# Nanobody design against a protein arginine phosphatase

The target was a low molecular weight protein arginine phosphatase from Oscillospiraceae, or possibly one domain of it.

Target sequence: MNHILVICSGNICRSPMAEGIIKKIISDFSIPDTMVSSAGLSAYDGEPASEYAIEALEEIGIDIKSHRSRRVMKQDLDEADCIYVMTEQHKNVIIDAVPETENKIVVMEIADPFGQSLAKYRLCCAQMVDYFKKELAVDSL

Starting nanobody, numbered sequentially along the chain: EVQLVESGGGLVQTGDSLRLSCAASGSDFSFAVMAWFRQAPGKQRELVARVNHRGATQYADFAKVRFTISRDTAKQTVYLQMSSLRPEDTAVYYCAVSQDMNQYWGQGTQVTVSS

Every structure and binding outcome here was computed, not measured.

Round 1. The swap A35R replaced the binder's Ala35, a CDR1 residue that rested against target Tyr44. The variant was expected to be a weaker binder and was dropped. No reliable pose emerged, perhaps because arginine was too long for the space beside the tyrosine ring.

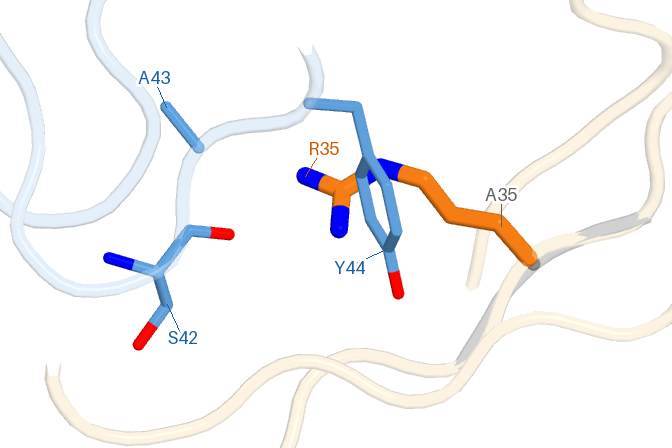
A35R laid onto the earlier pose, with the old side chain in gray, the new one in orange and target Ser42, Ala43 and Tyr44 in blue. Throughout, dashed lines are the polar contacts of just the one model drawn; the discussion ignores those that don't recur across predictions.

Round 2. V33P changed a CDR1 valine that touched target Tyr44 and hydrogen-bonded to it through the backbone. The swap was predicted to be harmful, so valine stayed. The model could not place the variant with confidence. Proline lacks an amide hydrogen and restricts the backbone, either of which could have disturbed that bond.

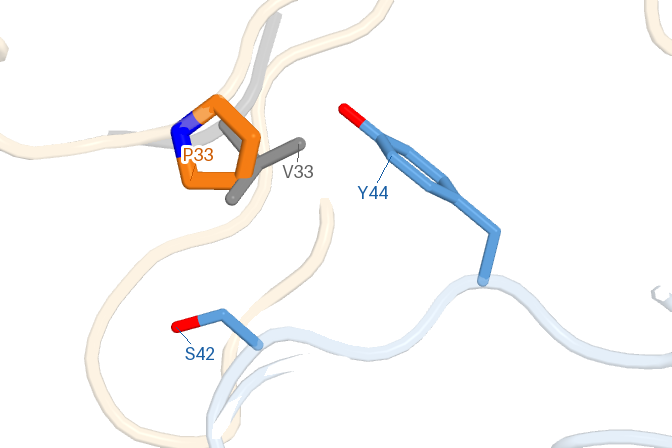
V33P beside target Ser42 and Tyr44.

Round 3. In CDR3, D100S replaced an aspartate that lay against target Val93 and made a backbone hydrogen bond to target Ser42. By the model, binding became less likely, and the swap was discarded. The pose was uncertain, but serine may have supported the loop's shape less well.

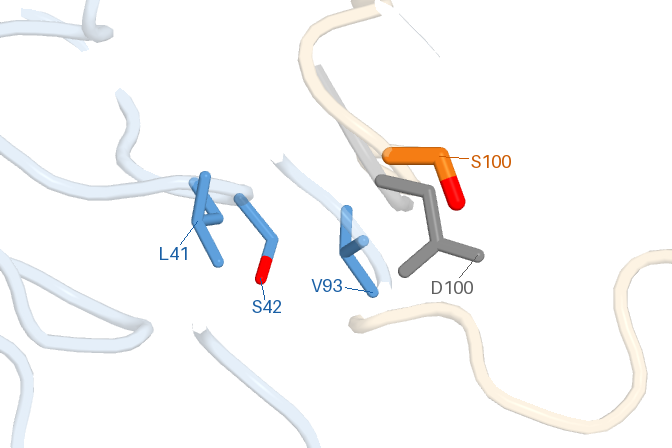
D100S with target Leu41, Ser42 and Val93.

Round 4. A96R altered a CDR3 alanine that met target Tyr44 through close contact and a backbone hydrogen bond. The modelled interface deteriorated, and alanine was retained. No dependable complex was found, plausibly because arginine crowded the tyrosine.

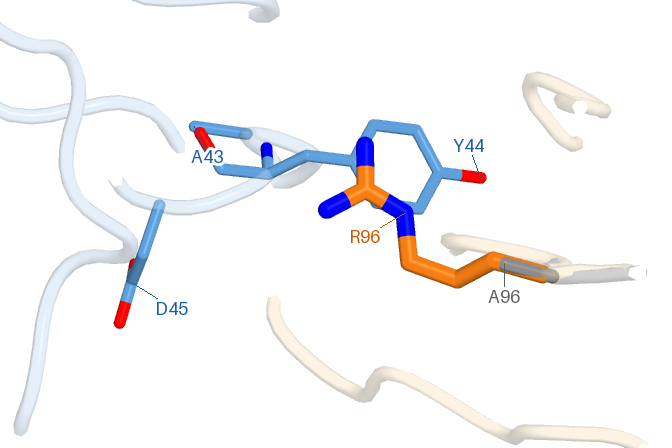
A96R laid onto the earlier pose near target Ala43, Tyr44 and Asp45.

Round 5. Q58G removed a CDR2 side chain that leaned on target Phe114. The swap was predicted to be harmless but offered no gain and was not kept. Gly58 made no lasting contact, while binder Arg50 settled against target Glu47, which may have offset the loss.

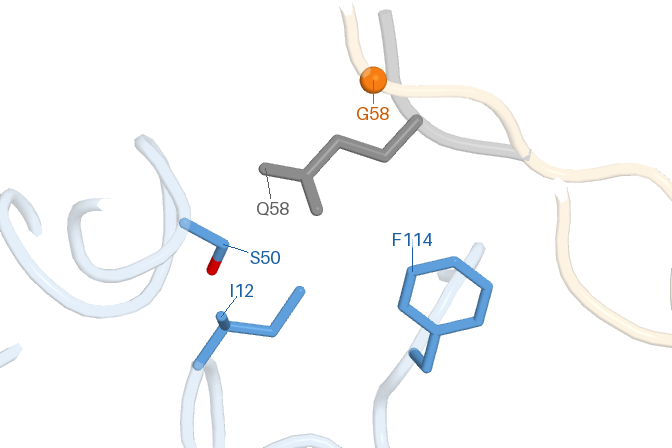
Q58G with target Ile12, Ser50 and Phe114.

Round 6. R50S replaced the CDR2 arginine that formed a salt bridge with target Glu47. A weaker binder was expected, so arginine remained. The variant had no convincing pose. Serine was probably too short to reach the glutamate or fill the vacated space.

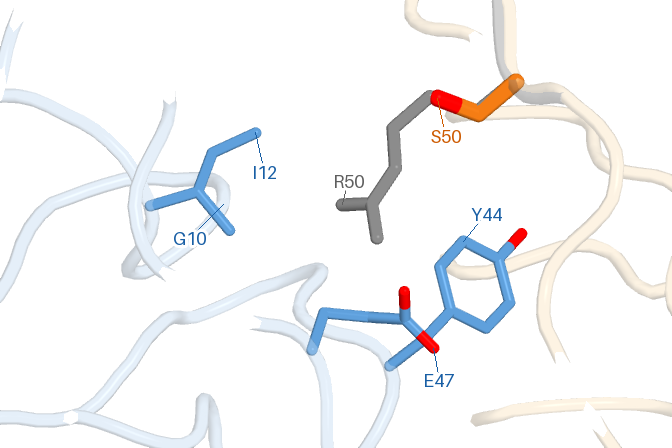
R50S laid onto the earlier pose near target Ile12, Tyr44 and Glu47.

Round 7. T57A trimmed a CDR2 threonine that only grazed target Phe114. The modelled interface improved greatly, and the swap entered the working design. Ala57 itself still hardly met the target. Elsewhere, binder Val33 gained contact with target Ser42, while target Glu47 gained packing from binder Arg50 and a hydrogen bond from binder Gln58. The benefit therefore seemed indirect, with the smaller residue perhaps letting its neighbours sit closer.

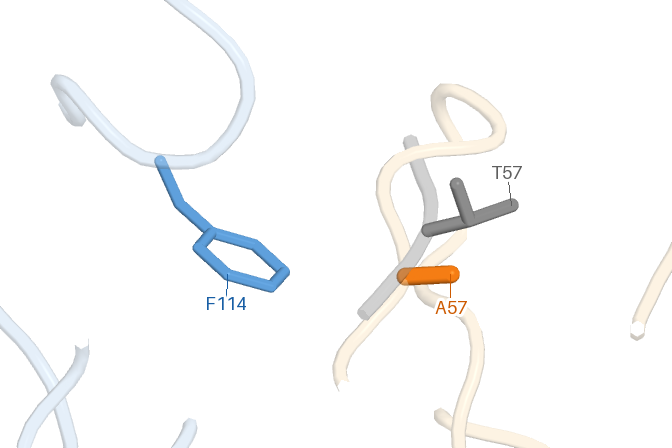
T57A beside target Phe114.

Round 8. R54P exchanged the CDR2 arginine that was salt-bridged to target Asp112. The model made this variant far less likely to bind than the working design, and it was set aside. Pro54 touched target Ser9 and Phe114, but the salt bridge was gone. Binder Leu47 and Arg50 also lost their packing against target Glu47, as did Arg50 against target Ile12. Proline may have reshaped the loop and shifted the binder.

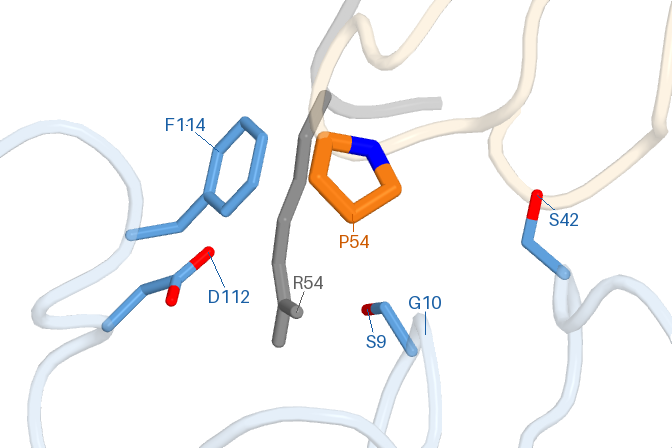
R54P, with the old binder laid onto the new pose, near target Ser9, Asp112 and Phe114.

Round 9. A96Y put an aromatic ring in place of the binder alanine that touched and hydrogen-bonded to target Tyr44. It was predicted to be very harmful and was rejected. As with arginine, no trustworthy pose resulted, suggesting that this position had little room for bulk, charged or not.

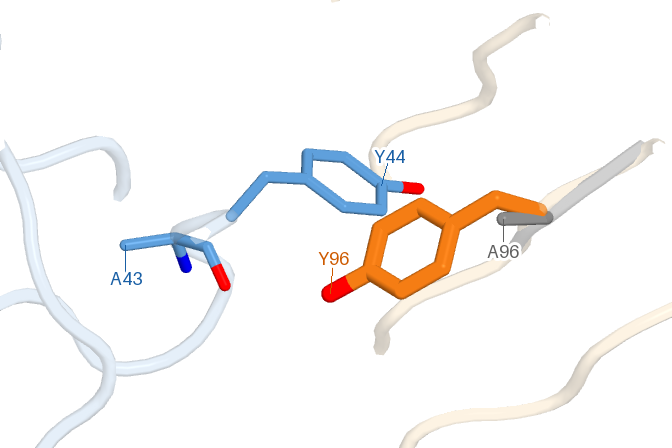
A96Y laid onto the earlier pose beside target Ala43 and Tyr44.

Round 10. N52Y enlarged a CDR2 asparagine that sat against target Phe114. The variant was expected to be a much weaker binder and went no further. Its placement was unresolved. Although aromatic rings can stack, the gap here was probably too tight for tyrosine.

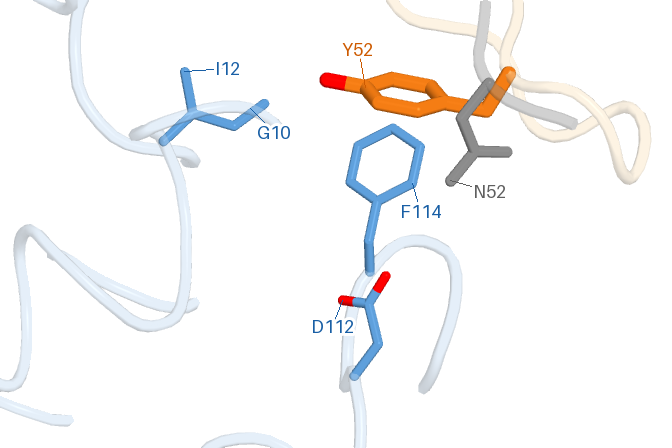
N52Y with target Ile12, Asp112 and Phe114.

Round 11. Q99E added negative charge at a CDR3 glutamine that lightly brushed target Leu41 and Ser42. The modelled interface deteriorated sharply, and glutamine was kept. No clear pose remained, and the glutamine's faint contacts did not explain so large an effect.

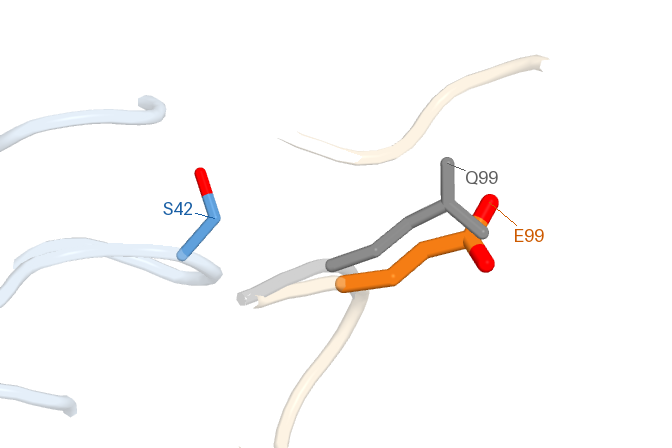
Q99E beside target Ser42.

Round 12. R50F replaced the binder arginine that by then lay against target Ile12 and Glu47 and was salt-bridged to the latter. Predicted binding was about unchanged, and the working design kept arginine. Phe50 nestled against target Ile12, Tyr44 and Phe114, while the salt bridge and binder Gln58's hydrogen bond to target Glu47 disappeared. Nonpolar contact apparently made up for the lost polar bonds, something the small serine could not offer.

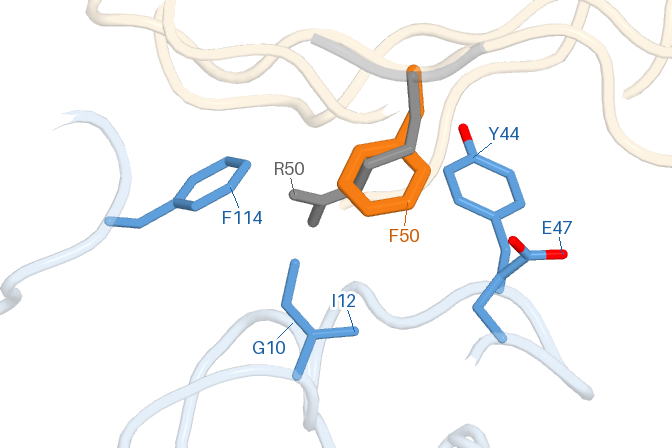
R50F among target Ile12, Tyr44, Glu47 and Phe114.

Round 13. N52D turned the binder asparagine resting on target Phe114 into an acid of similar size. The swap was predicted to be helpful and joined T57A in the working design. Asp52 preserved that contact, probably because it fitted where tyrosine had not. It also sat near the like charge of target Asp112, normally a penalty, so the contacts did not account for the gain.

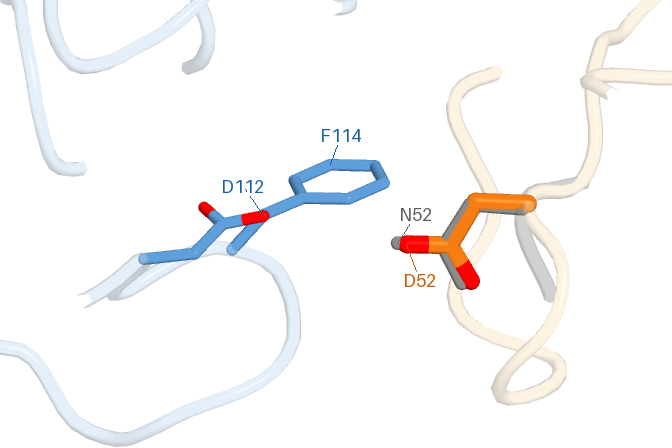
N52D with target Asp112 and Phe114.

Round 14. Q99R placed a positive charge at the binder glutamine that skimmed target Leu41 and Ser42. The variant was less likely to bind, by the model, and was not adopted. Arg99 only just reached Ser42, and binder Arg54 lost a hydrogen bond to the backbone of target Phe114. Since both charges fared poorly, neutral glutamine may have suited the loop better.

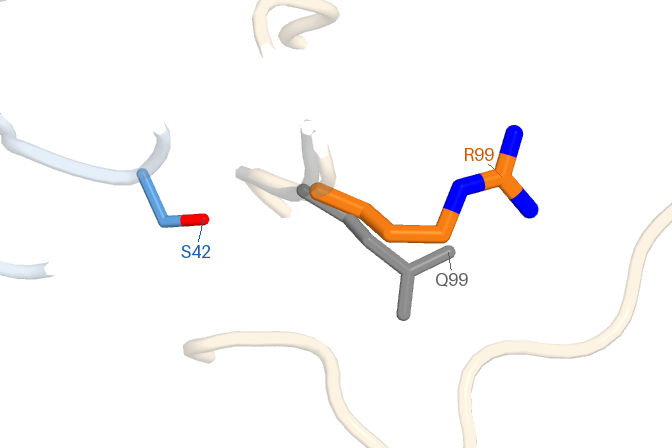
Q99R beside target Ser42.

Round 15. D100E lengthened the binder aspartate that contacted target Val93 and bonded through its backbone to target Ser42. The modelled interface deteriorated, so aspartate stayed. Glu100 still reached Val93 but lost the Ser42 bond, and binder Arg54's bond to the backbone of target Phe114 also vanished. Keeping the charge was not enough, which suggested that side-chain length mattered.

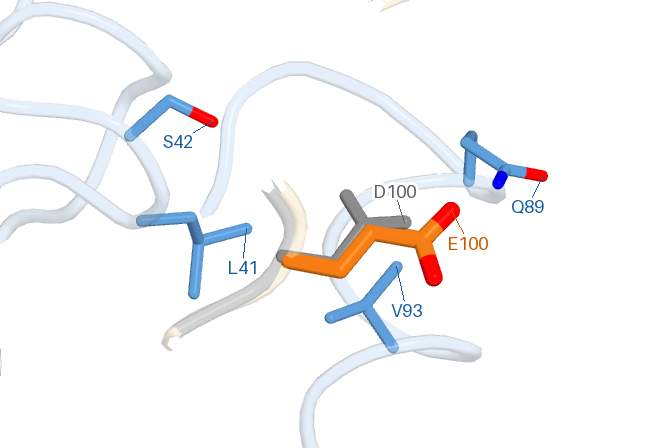
D100E with target Leu41, Ser42, Gln89 and Val93.

Round 16. S98R replaced a CDR3 serine tucked against target Ser42 and Tyr44. Its hydroxyl hydrogen-bonded to the Ser42 backbone, and its own backbone to Tyr44. A far weaker binder was predicted, and the swap was discarded. The model found no settled arrangement, probably because arginine could neither fit the space nor reproduce the hydroxyl's bond.

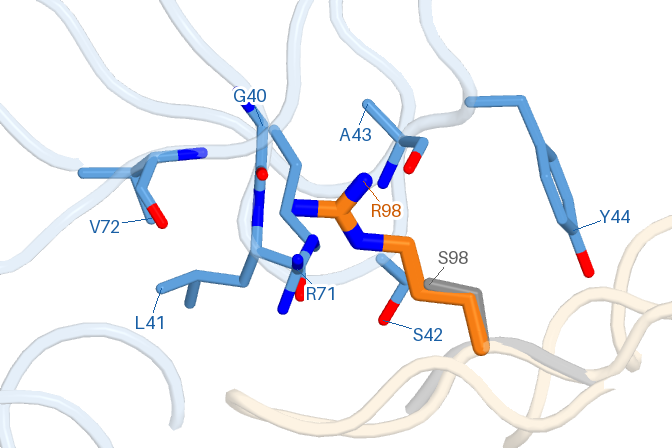
S98R laid onto the earlier pose near target Leu41, Ser42, Tyr44 and Arg71.

Round 17. R54N shortened the binder arginine that paired with target Asp112 and hydrogen-bonded to the backbone of target Phe114. The variant was expected to be a stronger binder and became the working design. Asn54 had no persistent target contact, so the contacts left the gain unexplained. The salt bridge appeared dispensable, suggesting that proline's earlier cost came from its effect on the loop.

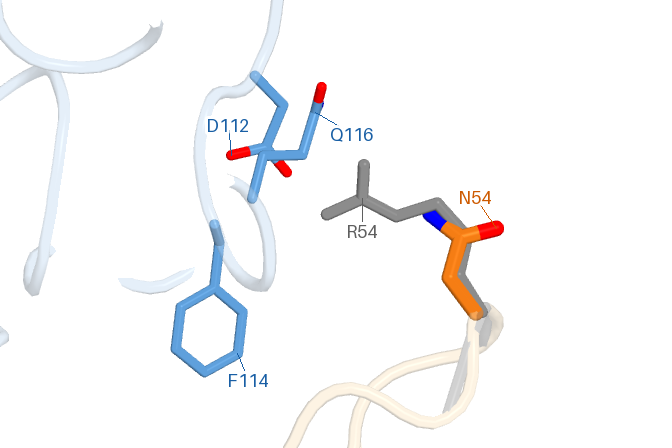
R54N with target Asp112, Phe114 and Gln116.

Round 18. D100G removed the side chain of the binder aspartate that met target Val93 and made the backbone bond to target Ser42. The swap was predicted to be severely harmful and was not kept. No reliable pose was obtained. Glycine may have loosened the loop, consistent with the serine and glutamate results if aspartate helped set its shape.

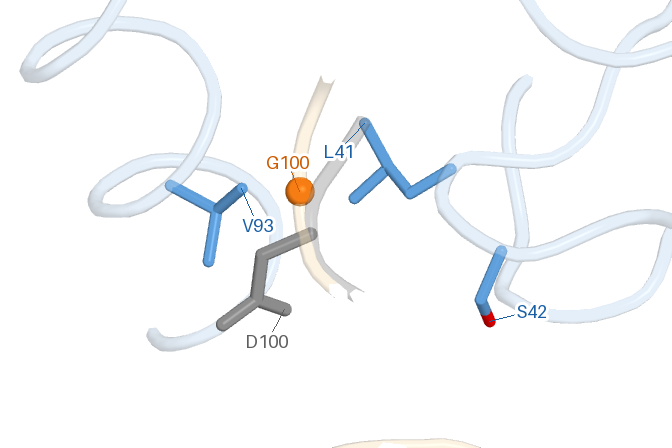
D100G with target Leu41, Ser42 and Val93.

The best design came from round 17 and carried N52D, R54N and T57A. It was expected to be a much stronger binder than the starting nanobody, and its interface was modelled with confidence.

Final sequence: EVQLVESGGGLVQTGDSLRLSCAASGSDFSFAVMAWFRQAPGKQRELVARVDHNGAAQYADFAKVRFTISRDTAKQTVYLQMSSLRPEDTAVYYCAVSQDMNQYWGQGTQVTVSS

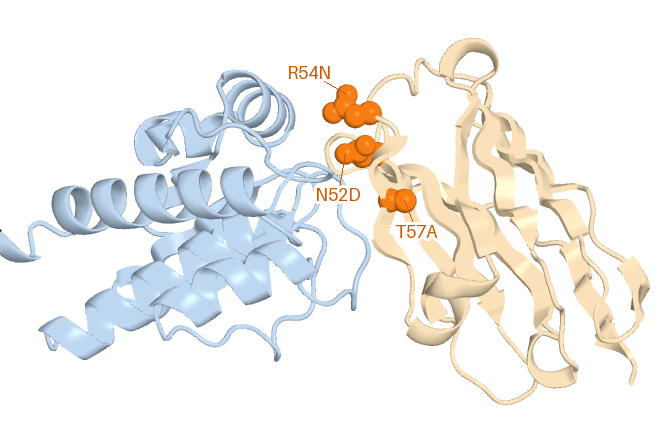
The whole final complex, with the target in pale blue, the binder in pale orange and the side chains that differ from the start as orange spheres.

The predictions favored a binder that enclosed target Tyr44 with small residues (Val33, Ala35, Ala96 and Ser98), backed by Phe37 and Gln103. Nearby, binder Ser98 and Asp100 hydrogen-bonded to target Ser42. Binder Met101, which was never varied, lay against target Leu41 and Val72 and made backbone bonds to target Leu41 and Arg71.

A second patch, formed by target Ile12, Glu47 and Phe114, was covered by binder Leu47, Arg50, Asp52, Ala56 and Gln58, while binder Lys64 paired with target Glu51. Here the model preferred a large side chain at binder position 50, either arginine or phenylalanine, along with compact aspartate at 52, asparagine at 54 and alanine at 57. Every predicted gain came from CDR2, and none came from a new favorable target contact made by the swapped residue itself.

The predictions argued against bulk at binder positions 35, 52, 96 and 98, proline at 33 or 54, serine at 50 and either charge at 99. At position 100 they favored aspartate over serine, glutamate and especially glycine.